# Nanobody mutations at the β-sheet surface of ribonuclease P protein component 2

The nanobody covered a patch of β-strands and bordering loops on ribonuclease P protein component 2 from Halobacteria. This surface offered aromatic side chains, exposed backbone groups and charges of both signs. All structures and binding outcomes described here were predicted by computation, and none was measured.

Target sequence: MKHLPKHLQPRYRYLAVEFTLAHERSVTREEFQKACWVSARQLLGDTGSANCGLQVVKFTFNNEHGKAIVRVRRNTESKARAAIACIAKISDTPAFIFIRGTSGTVRSCEEKYLHGPSL

Starting nanobody sequence: QVQLVESGGGLVRTGGSLRLSCAASGSISGINLMKWYRQAPGLQREWIATISNNGRAAYASSVEGRFTGSRENEETVYLYLNNLEPEDTAVYYCEVSVLRLGLRYWGQGTQVTVSS

Computed backbone of the complex, before any changes:
């Protein structure tokens, strides 16, 4: 029988991110995910970026307004937040990133930080 | 309701400089981007700069290094046009987009004419 840790803290944190581009085009989840990975590798190196476990788990893009929830490993959230804030471009288009907050669950992240008009 | 007024256009010689301004007539709350476009006669409107309400800016390659945008406050942005060339002759437009509301507002434009 495995002993449980002294604290039962979640393994992941969730970052709420809004973004838009400098001029009109659409953005796919895959393009945003790649932009996150590229920035993390540039800022943190290959090992640092792999340790973040950065994964886009929710994504919408409507009316030039991107909303995403990015899951990262618990002990990497400050580094991952910095990497996402440093995204300058998505593909070849300049991007403007607004990190709204972090939470321990996807639902809490949506309710606290991404709730509002998106249609 | 937001109204935008561009100003600062005029006639200038090649190599000269101008400062354009864009002023909003009402409050703009939330995340917003003030963008500059230009349209020369017979051409499509061209994006040239975007300045967010946190002060970060991006520029089209055609103007990068020569044009600088800055945000005076939540209602006013400037565009500094340096080392102007005849090809910069256009009507310059300001746009505001309010991210969460999906609203976009345009001004009427200000003429910039660069003589040789």
């Amino acid at each position: 029988m495995k002993h449980l840790p002294k604290h039962l803290q979640p393994r992941y944190r969730y970052l709420a991110v809004e973004f838009t581009l400098a001029h009109e085009r659409s953005v796919t989840r895959e393009e945003f995910q790649k932009a996150c990975w590229v920035s993390a590798r540039q800022l943190l190196g290959d090992t640092g970026s792999a340790n973040c476990g950065l994964q886009v788990v929710k994504f919408t893009f409507n009316n030039e307004h991107g909303k995403a929830i990015v899951r990262v490993r618990r002990n990497t959230e400050s580094k991952a937040r910095a990497a996402i804030a440093c995204i300058a471009k998505i593909s070849d288009t300049p991007a403007f990133i607004f990190i709204r907050g972090t939470s321990g669950t996807v639902r809490s992240c949506e309710e606290k930080y991404l709730h509002g008009p998106s249609l | 309701q937001v109204q935008l007024v561009e100003s600062g256009g005029g006639l200038v010689r090649t190599g000269g400089s101008l400062r354009l301004s864009c002023a909003a007539s009402g409050s703009i709350s939330g995340i917003n981007l003030m963008k500059w476009y230009r349209q020369a006669p017979g051409l499509q409107r061209e994006w040239i700069a975007t300045i967010s309400n946190n002060g970060r800016a991006a520029y089209a390659s055609s103007v990068e290094g020569r044009f600088t945008g800055s945000r005076e406050n939540e209602e006013t942005v400037y565009l500094y046009l340096n080392n102007l060339e005849p090809e910069d002759t256009a009507v310059y437009y300001c746009e505001v987009s309010v991210l969460r509301l999906g609203l976009r507002y345009w001004g009427q434009g200000t003429q910039v004419t660069v003589s040789s």

Residues are numbered sequentially along each chain, not by an antibody scheme. In the starting model, binder CDR1 and CDR2 lay over target F96 and F98, while CDR3 reached target T20, H65 and nearby glutamates. Each round introduced one binder mutation into the reference, meaning the best design up to that point.

## CDR1 and the base of CDR3

Round 1 tested L33->I in CDR1, and predicted binding was essentially unchanged. Leucine lay against target T20 and F96, and isoleucine kept both while also reaching F98. Elsewhere, binder R100 lost contact with target H65 and binder R104 lost its salt bridge to target E24, which may have offset any gain. Leucine was retained.

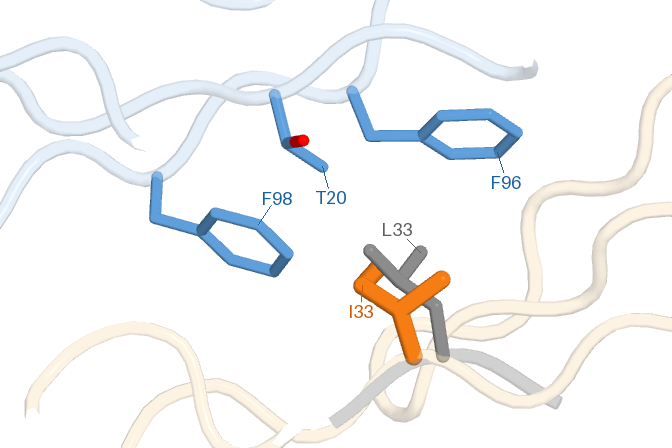
L33->I beside target T20, F96 and F98, with the old side chain in gray, the new one in orange and target residues in blue. The close-ups each come from a single predicted structure, whose polar contacts are dashed; some don't hold up in repeat predictions, and the text doesn't count them.

In round 2, S97->I in CDR3 was predicted to stabilize the complex. Serine had no persistent target contact, whereas isoleucine met L119, the target's C-terminal residue, plausibly burying nonpolar surface on both partners. The surroundings also shifted: binder N32 replaced I31 against target F98, binder K35 gained a hydrogen bond to the target L21 backbone, and binder L99 exchanged target T20 for F19. This design became the reference.

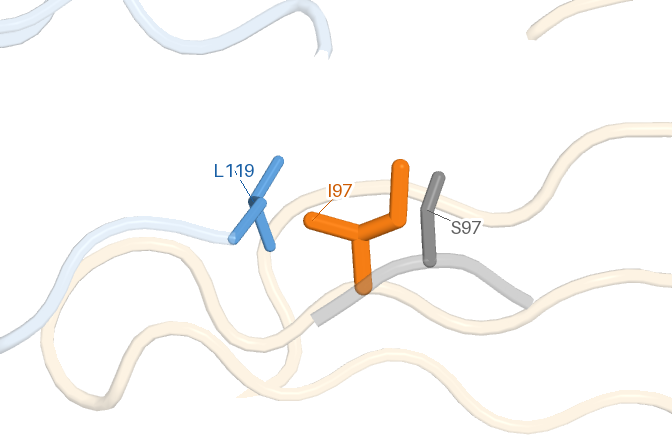
S97->I with target L119.

G30->R, in round 3, left predicted affinity about where it was. Neither glycine nor arginine engaged the target consistently from this CDR1 position, so the added charge apparently had no partner. The mutation was not kept.

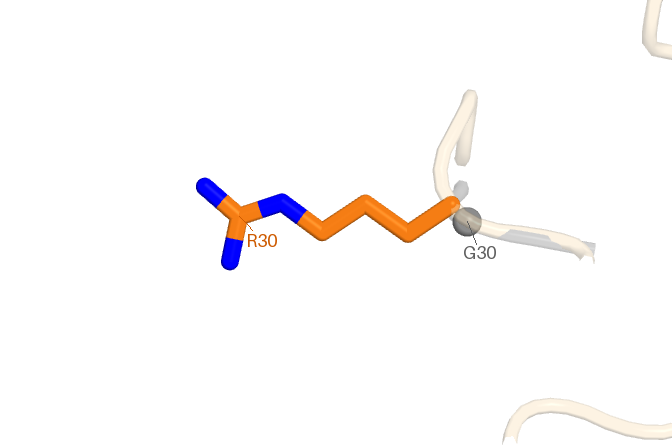
G30->R, with no target residue near enough to be drawn.

## The CDR2 edge

Round 4 introduced R56->F, which was expected to reduce affinity. Arginine had hydrogen-bonded to the backbone of target A88 and A95 and rested against A88 and F96, but phenylalanine only grazed F96. An aromatic ring cannot replace those hydrogen bond donors, and it evidently found little stacking in return. Arginine stayed.

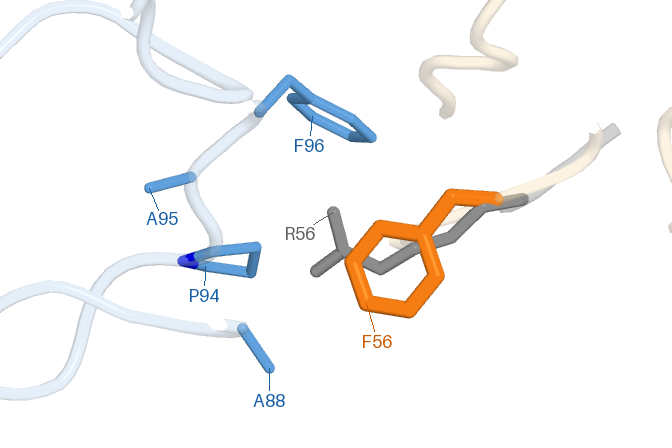
R56->F near target A88, P94, A95 and F96.

## CDR3 between the strands and the target's tail

In round 5, L101->E made no appreciable difference to predicted binding. Both side chains made only glancing contact with target P117, suggesting a position exposed enough to accept a charge. The reference was unchanged.

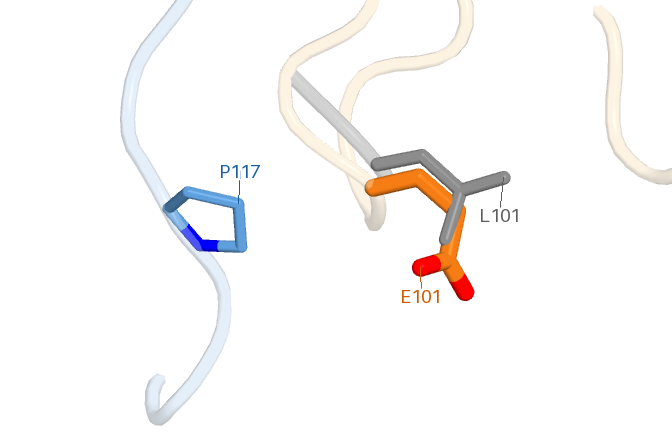
L101->E with target P117.

L103->M, in round 6, was likewise predicted to bind about as well as the reference. Methionine skimmed target L119 just as leucine had, so its greater flexibility seemed to offer nothing. It was not adopted.

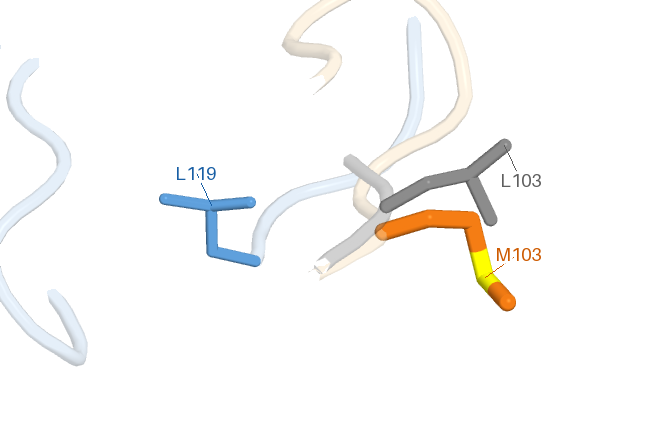
L103->M with target L119.

Round 7 tested L99->I, and predicted binding was weaker. Leucine sat among target E18, F19, H65, F98 and L119. Isoleucine kept H65 and F98 and picked up T20, but lost the rest. Since the two are isomers, shape was the likely cause: branching next to the backbone appeared to fit this site less well. Leucine remained.

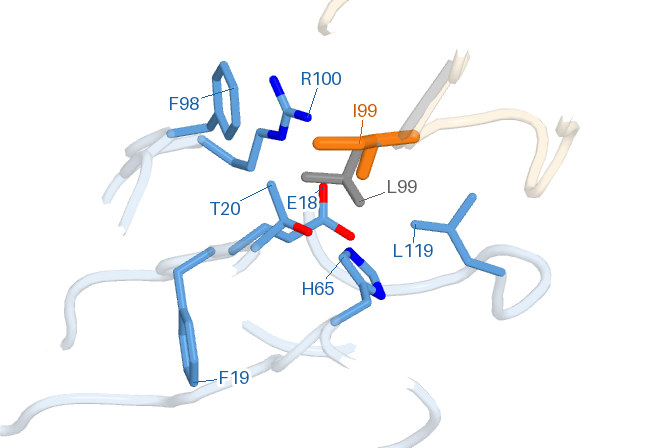
L99->I among target E18, F19, T20, H65, F98 and L119.

## CDR1 and CDR3 around target F98 and L119

In round 8, N32->D in CDR1 was expected to enhance affinity. Aspartate preserved asparagine's contact with target F98 and added a salt bridge to target R100, supplying a complementary charge with almost no change in size. Binder A58, L99 and R104 also gained contacts with target F96, T20 and L119, respectively, so the benefit may have been spread across the interface. The mutation was carried into the reference.

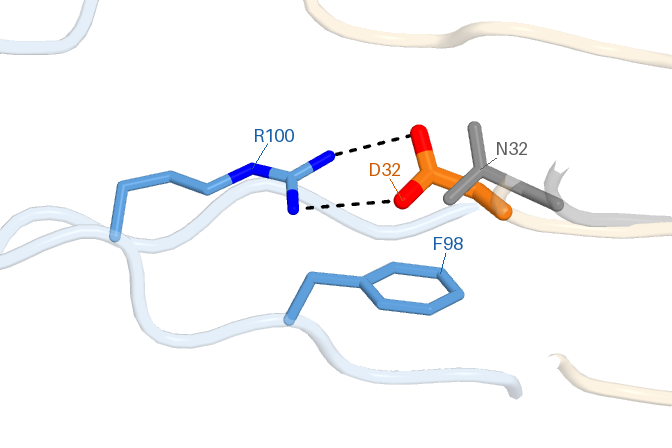
N32->D with target F98 and R100.

Round 9 repeated L101->E on this reference, and predicted affinity again held steady. Glutamate, like leucine, only brushed target P117, and no other contacts changed. Leucine was kept.

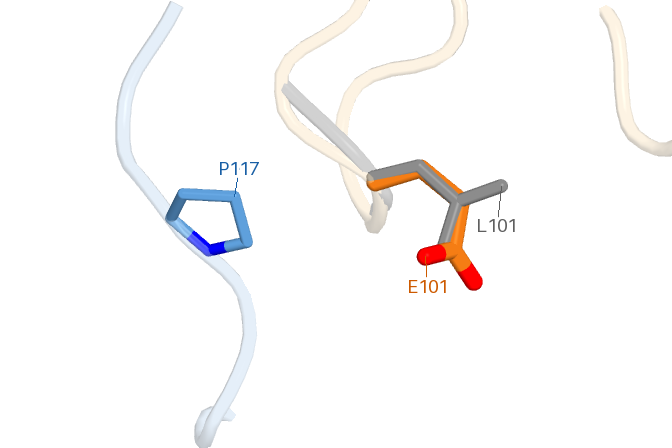
L101->E beside target P117.

With L99->Y in round 10, the design was predicted to bind much worse. Tyrosine formed a hydrogen bond to target T20 and still met H65, F98 and L119, but gave up E18 and F19. Binder K35 also lost its hydrogen bond to the target A22 backbone, and binder R104 left target L119. The ring was probably too bulky to sit as leucine did, and the mutation was discarded.

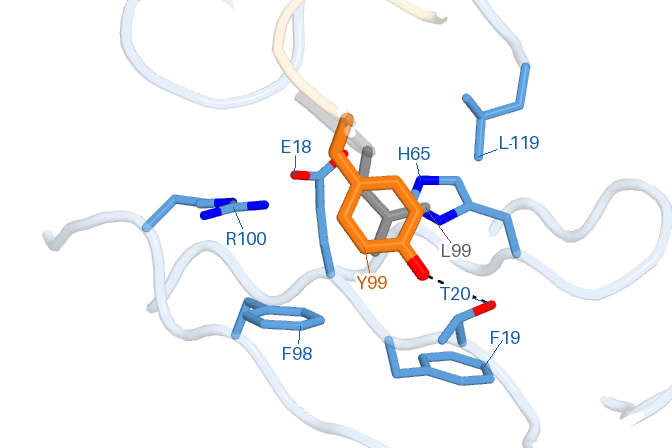
L99->Y among target E18, F19, T20, H65, F98 and L119.

Round 11 tested I97->G, which was predicted to destabilize the complex substantially. The contact with target L119 disappeared and nothing replaced it. Together with the earlier serine, this pointed to a need for nonpolar bulk here, although glycine may also have loosened the loop. Isoleucine was retained.

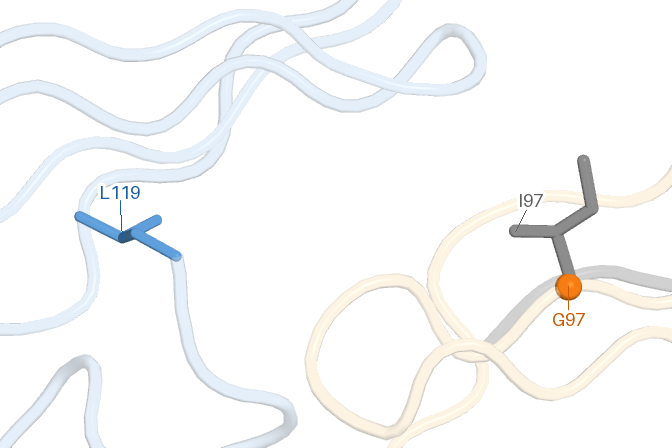
I97->G with target L119.

## CDR1 over the target's strands

For L33->V, in round 12, predicted affinity was higher. Valine touched the same target residues as leucine did in this reference, T20, F96 and F98, so the contacts did not explain the gain. A shorter side chain may have fitted more comfortably against the sheet, which would agree with the neutral result for the leucine-sized isoleucine on the starting design. The valine design became the reference.

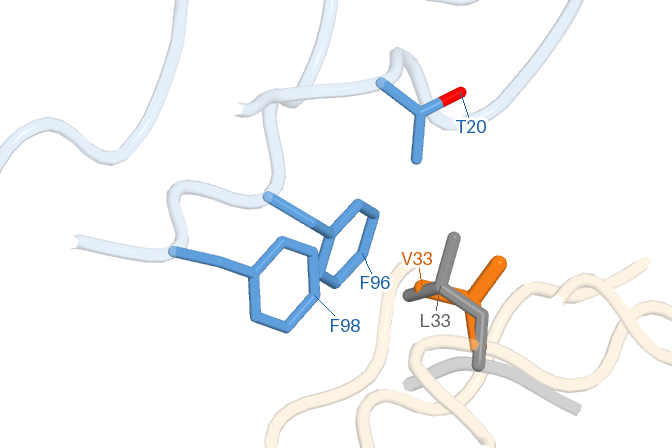
L33->V against target T20, F96 and F98.

In round 13, D32->A left predicted binding roughly unchanged. Alanine kept the contact with target F98 but lost the salt bridge to target R100. Binder R100 came against target R100, while several other contacts lapsed, including that of binder V33 with target F98. The salt bridge was thus dispensable in this background and was an uncertain explanation for the gain in round 8. Aspartate stayed in the reference.

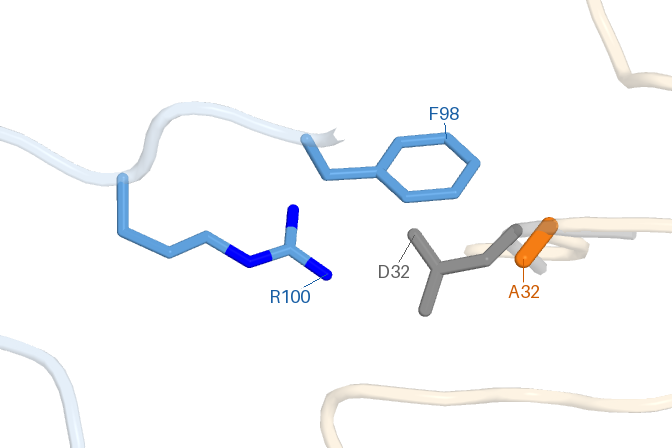
D32->A with target F98 and R100.

## The CDR3 turn and the polar rim

Round 14 introduced G102->E in CDR3, and the design was predicted to bind worse. Glycine lay lightly along target P117, S118 and L119, whereas glutamate made only a marginal contact with H65. Both binder I97 and L99 lost target L119. A side chain here may have displaced the target's tail or altered the turn, and glycine was kept.

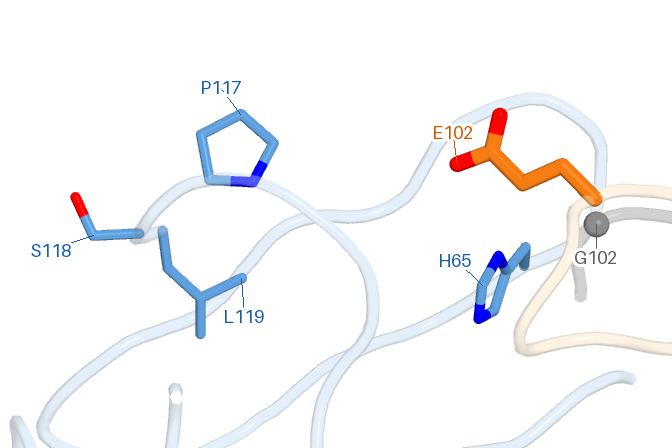
G102->E near target H65, P117, S118 and L119.

K35->L, in round 15, was predicted to destabilize the complex. From the end of CDR1, lysine had hydrogen-bonded to the backbone of target L21 and A22 and formed a salt bridge with target E64. Leucine merely grazed A22, and the backbone hydrogen bond from binder L99 to target H65 was also lost. This cluster of oxygen atoms apparently needed a positively charged donor, so lysine remained.

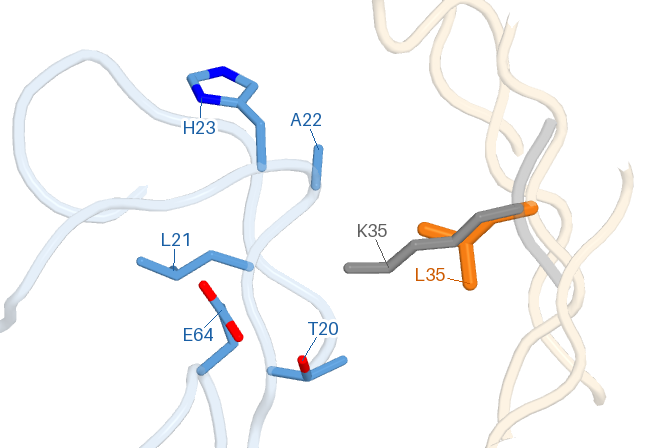
K35->L near target L21, A22 and E64.

## CDR2 and CDR3 beside target F96, H65 and L119

In round 16, A57->T in CDR2 had no clear effect on predicted affinity. Both residues lay at the fringe of target F96, and the added hydroxyl found no target partner. The mutation was not carried forward.

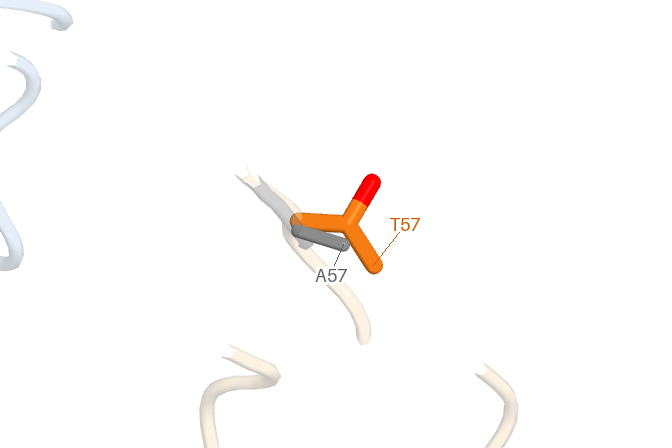
A57->T, with no target residue close enough to be shown.

Predicted binding was also similar after L103->V in round 17. Valine maintained the faint contact with target L119, although binder L99 lost its backbone hydrogen bond to target H65. As with methionine, the exact nonpolar shape seemed to matter little here, and leucine was retained.

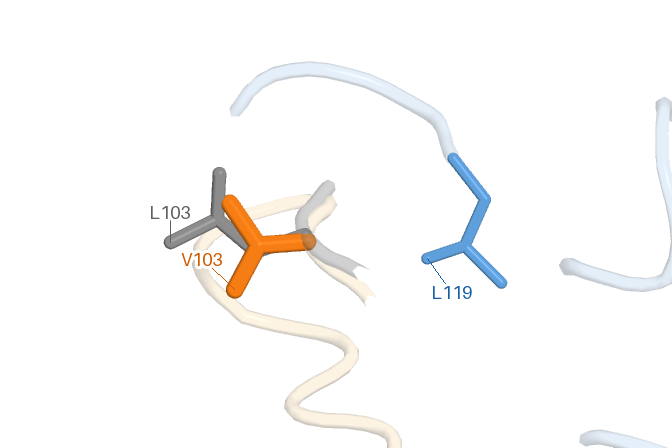
L103->V with target L119.

Round 18 tested L99->T, and predicted binding was far weaker. Threonine kept target H65 and L119 but lost E18, F19, T20, F98 and the backbone hydrogen bond to H65. Binder V33 and A58 also lost target T20 and F96, respectively. A short, polar residue branched next to the backbone probably left the site underfilled. The reference stood.

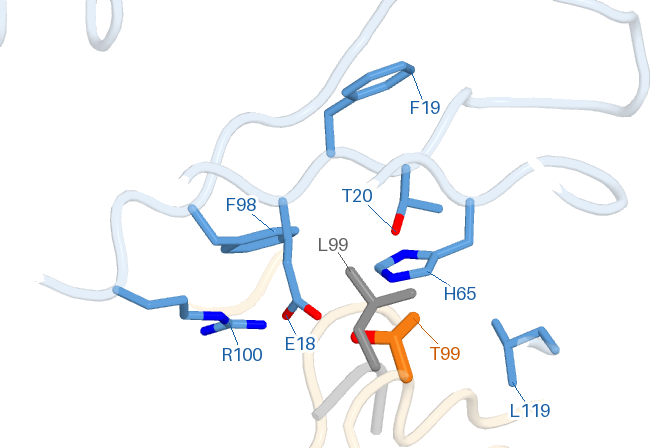
L99->T among target E18, F19, T20, H65, F98 and L119.

## The resulting interface

The best design was the one from round 12, carrying N32->D, L33->V and S97->I. It was predicted to bind far better than the starting nanobody, and its interface was modelled with confidence.

Final nanobody sequence: QVQLVESGGGLVRTGGSLRLSCAASGSISGIDVMKWYRQAPGLQREWIATISNNGRAAYASSVEGRFTGSRENEETVYLYLNNLEPEDTAVYYCEVIVLRLGLRYWGQGTQVTVSS

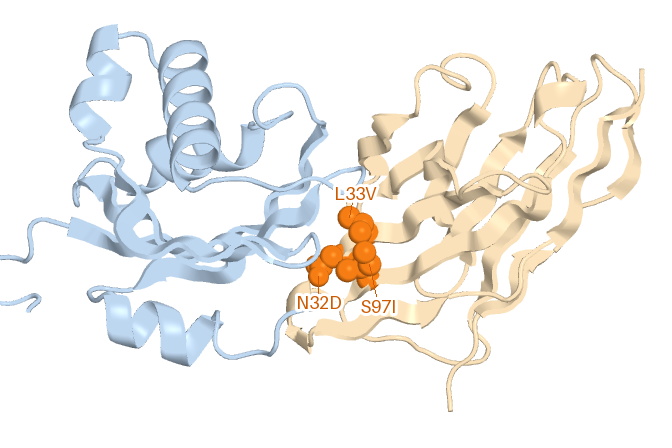
The whole final complex, with the target in pale blue, the binder in pale orange and side chains that differ from the start as orange spheres.

The predictions favored a closely fitted nonpolar center. Binder position 99 needed leucine among target F19, T20, H65, F98 and L119, with isoleucine, tyrosine and threonine all expected to reduce affinity. Position 97 favored a substantial aliphatic side chain against target L119, and position 33 a compact valine over target T20, F96 and F98.

Around this center, the predictions favored positively charged hydrogen bond donors: binder K35 for target E64 and the L21 and A22 backbone, and binder R56 for the target A88 and A95 backbone. At binder position 32, near target R100, aspartate was preferred to asparagine, though alanine served about as well. Binder W47, T50, S52, A58 and R104 also made contacts but were never varied, while positions 30, 57, 101 and 103 tolerated the mutations tried without predicted gain. The changes to avoid were nonpolar replacements for K35 or R56, loss of bulk at 97, a different shape at 99, and glutamate in place of the glycine at 102.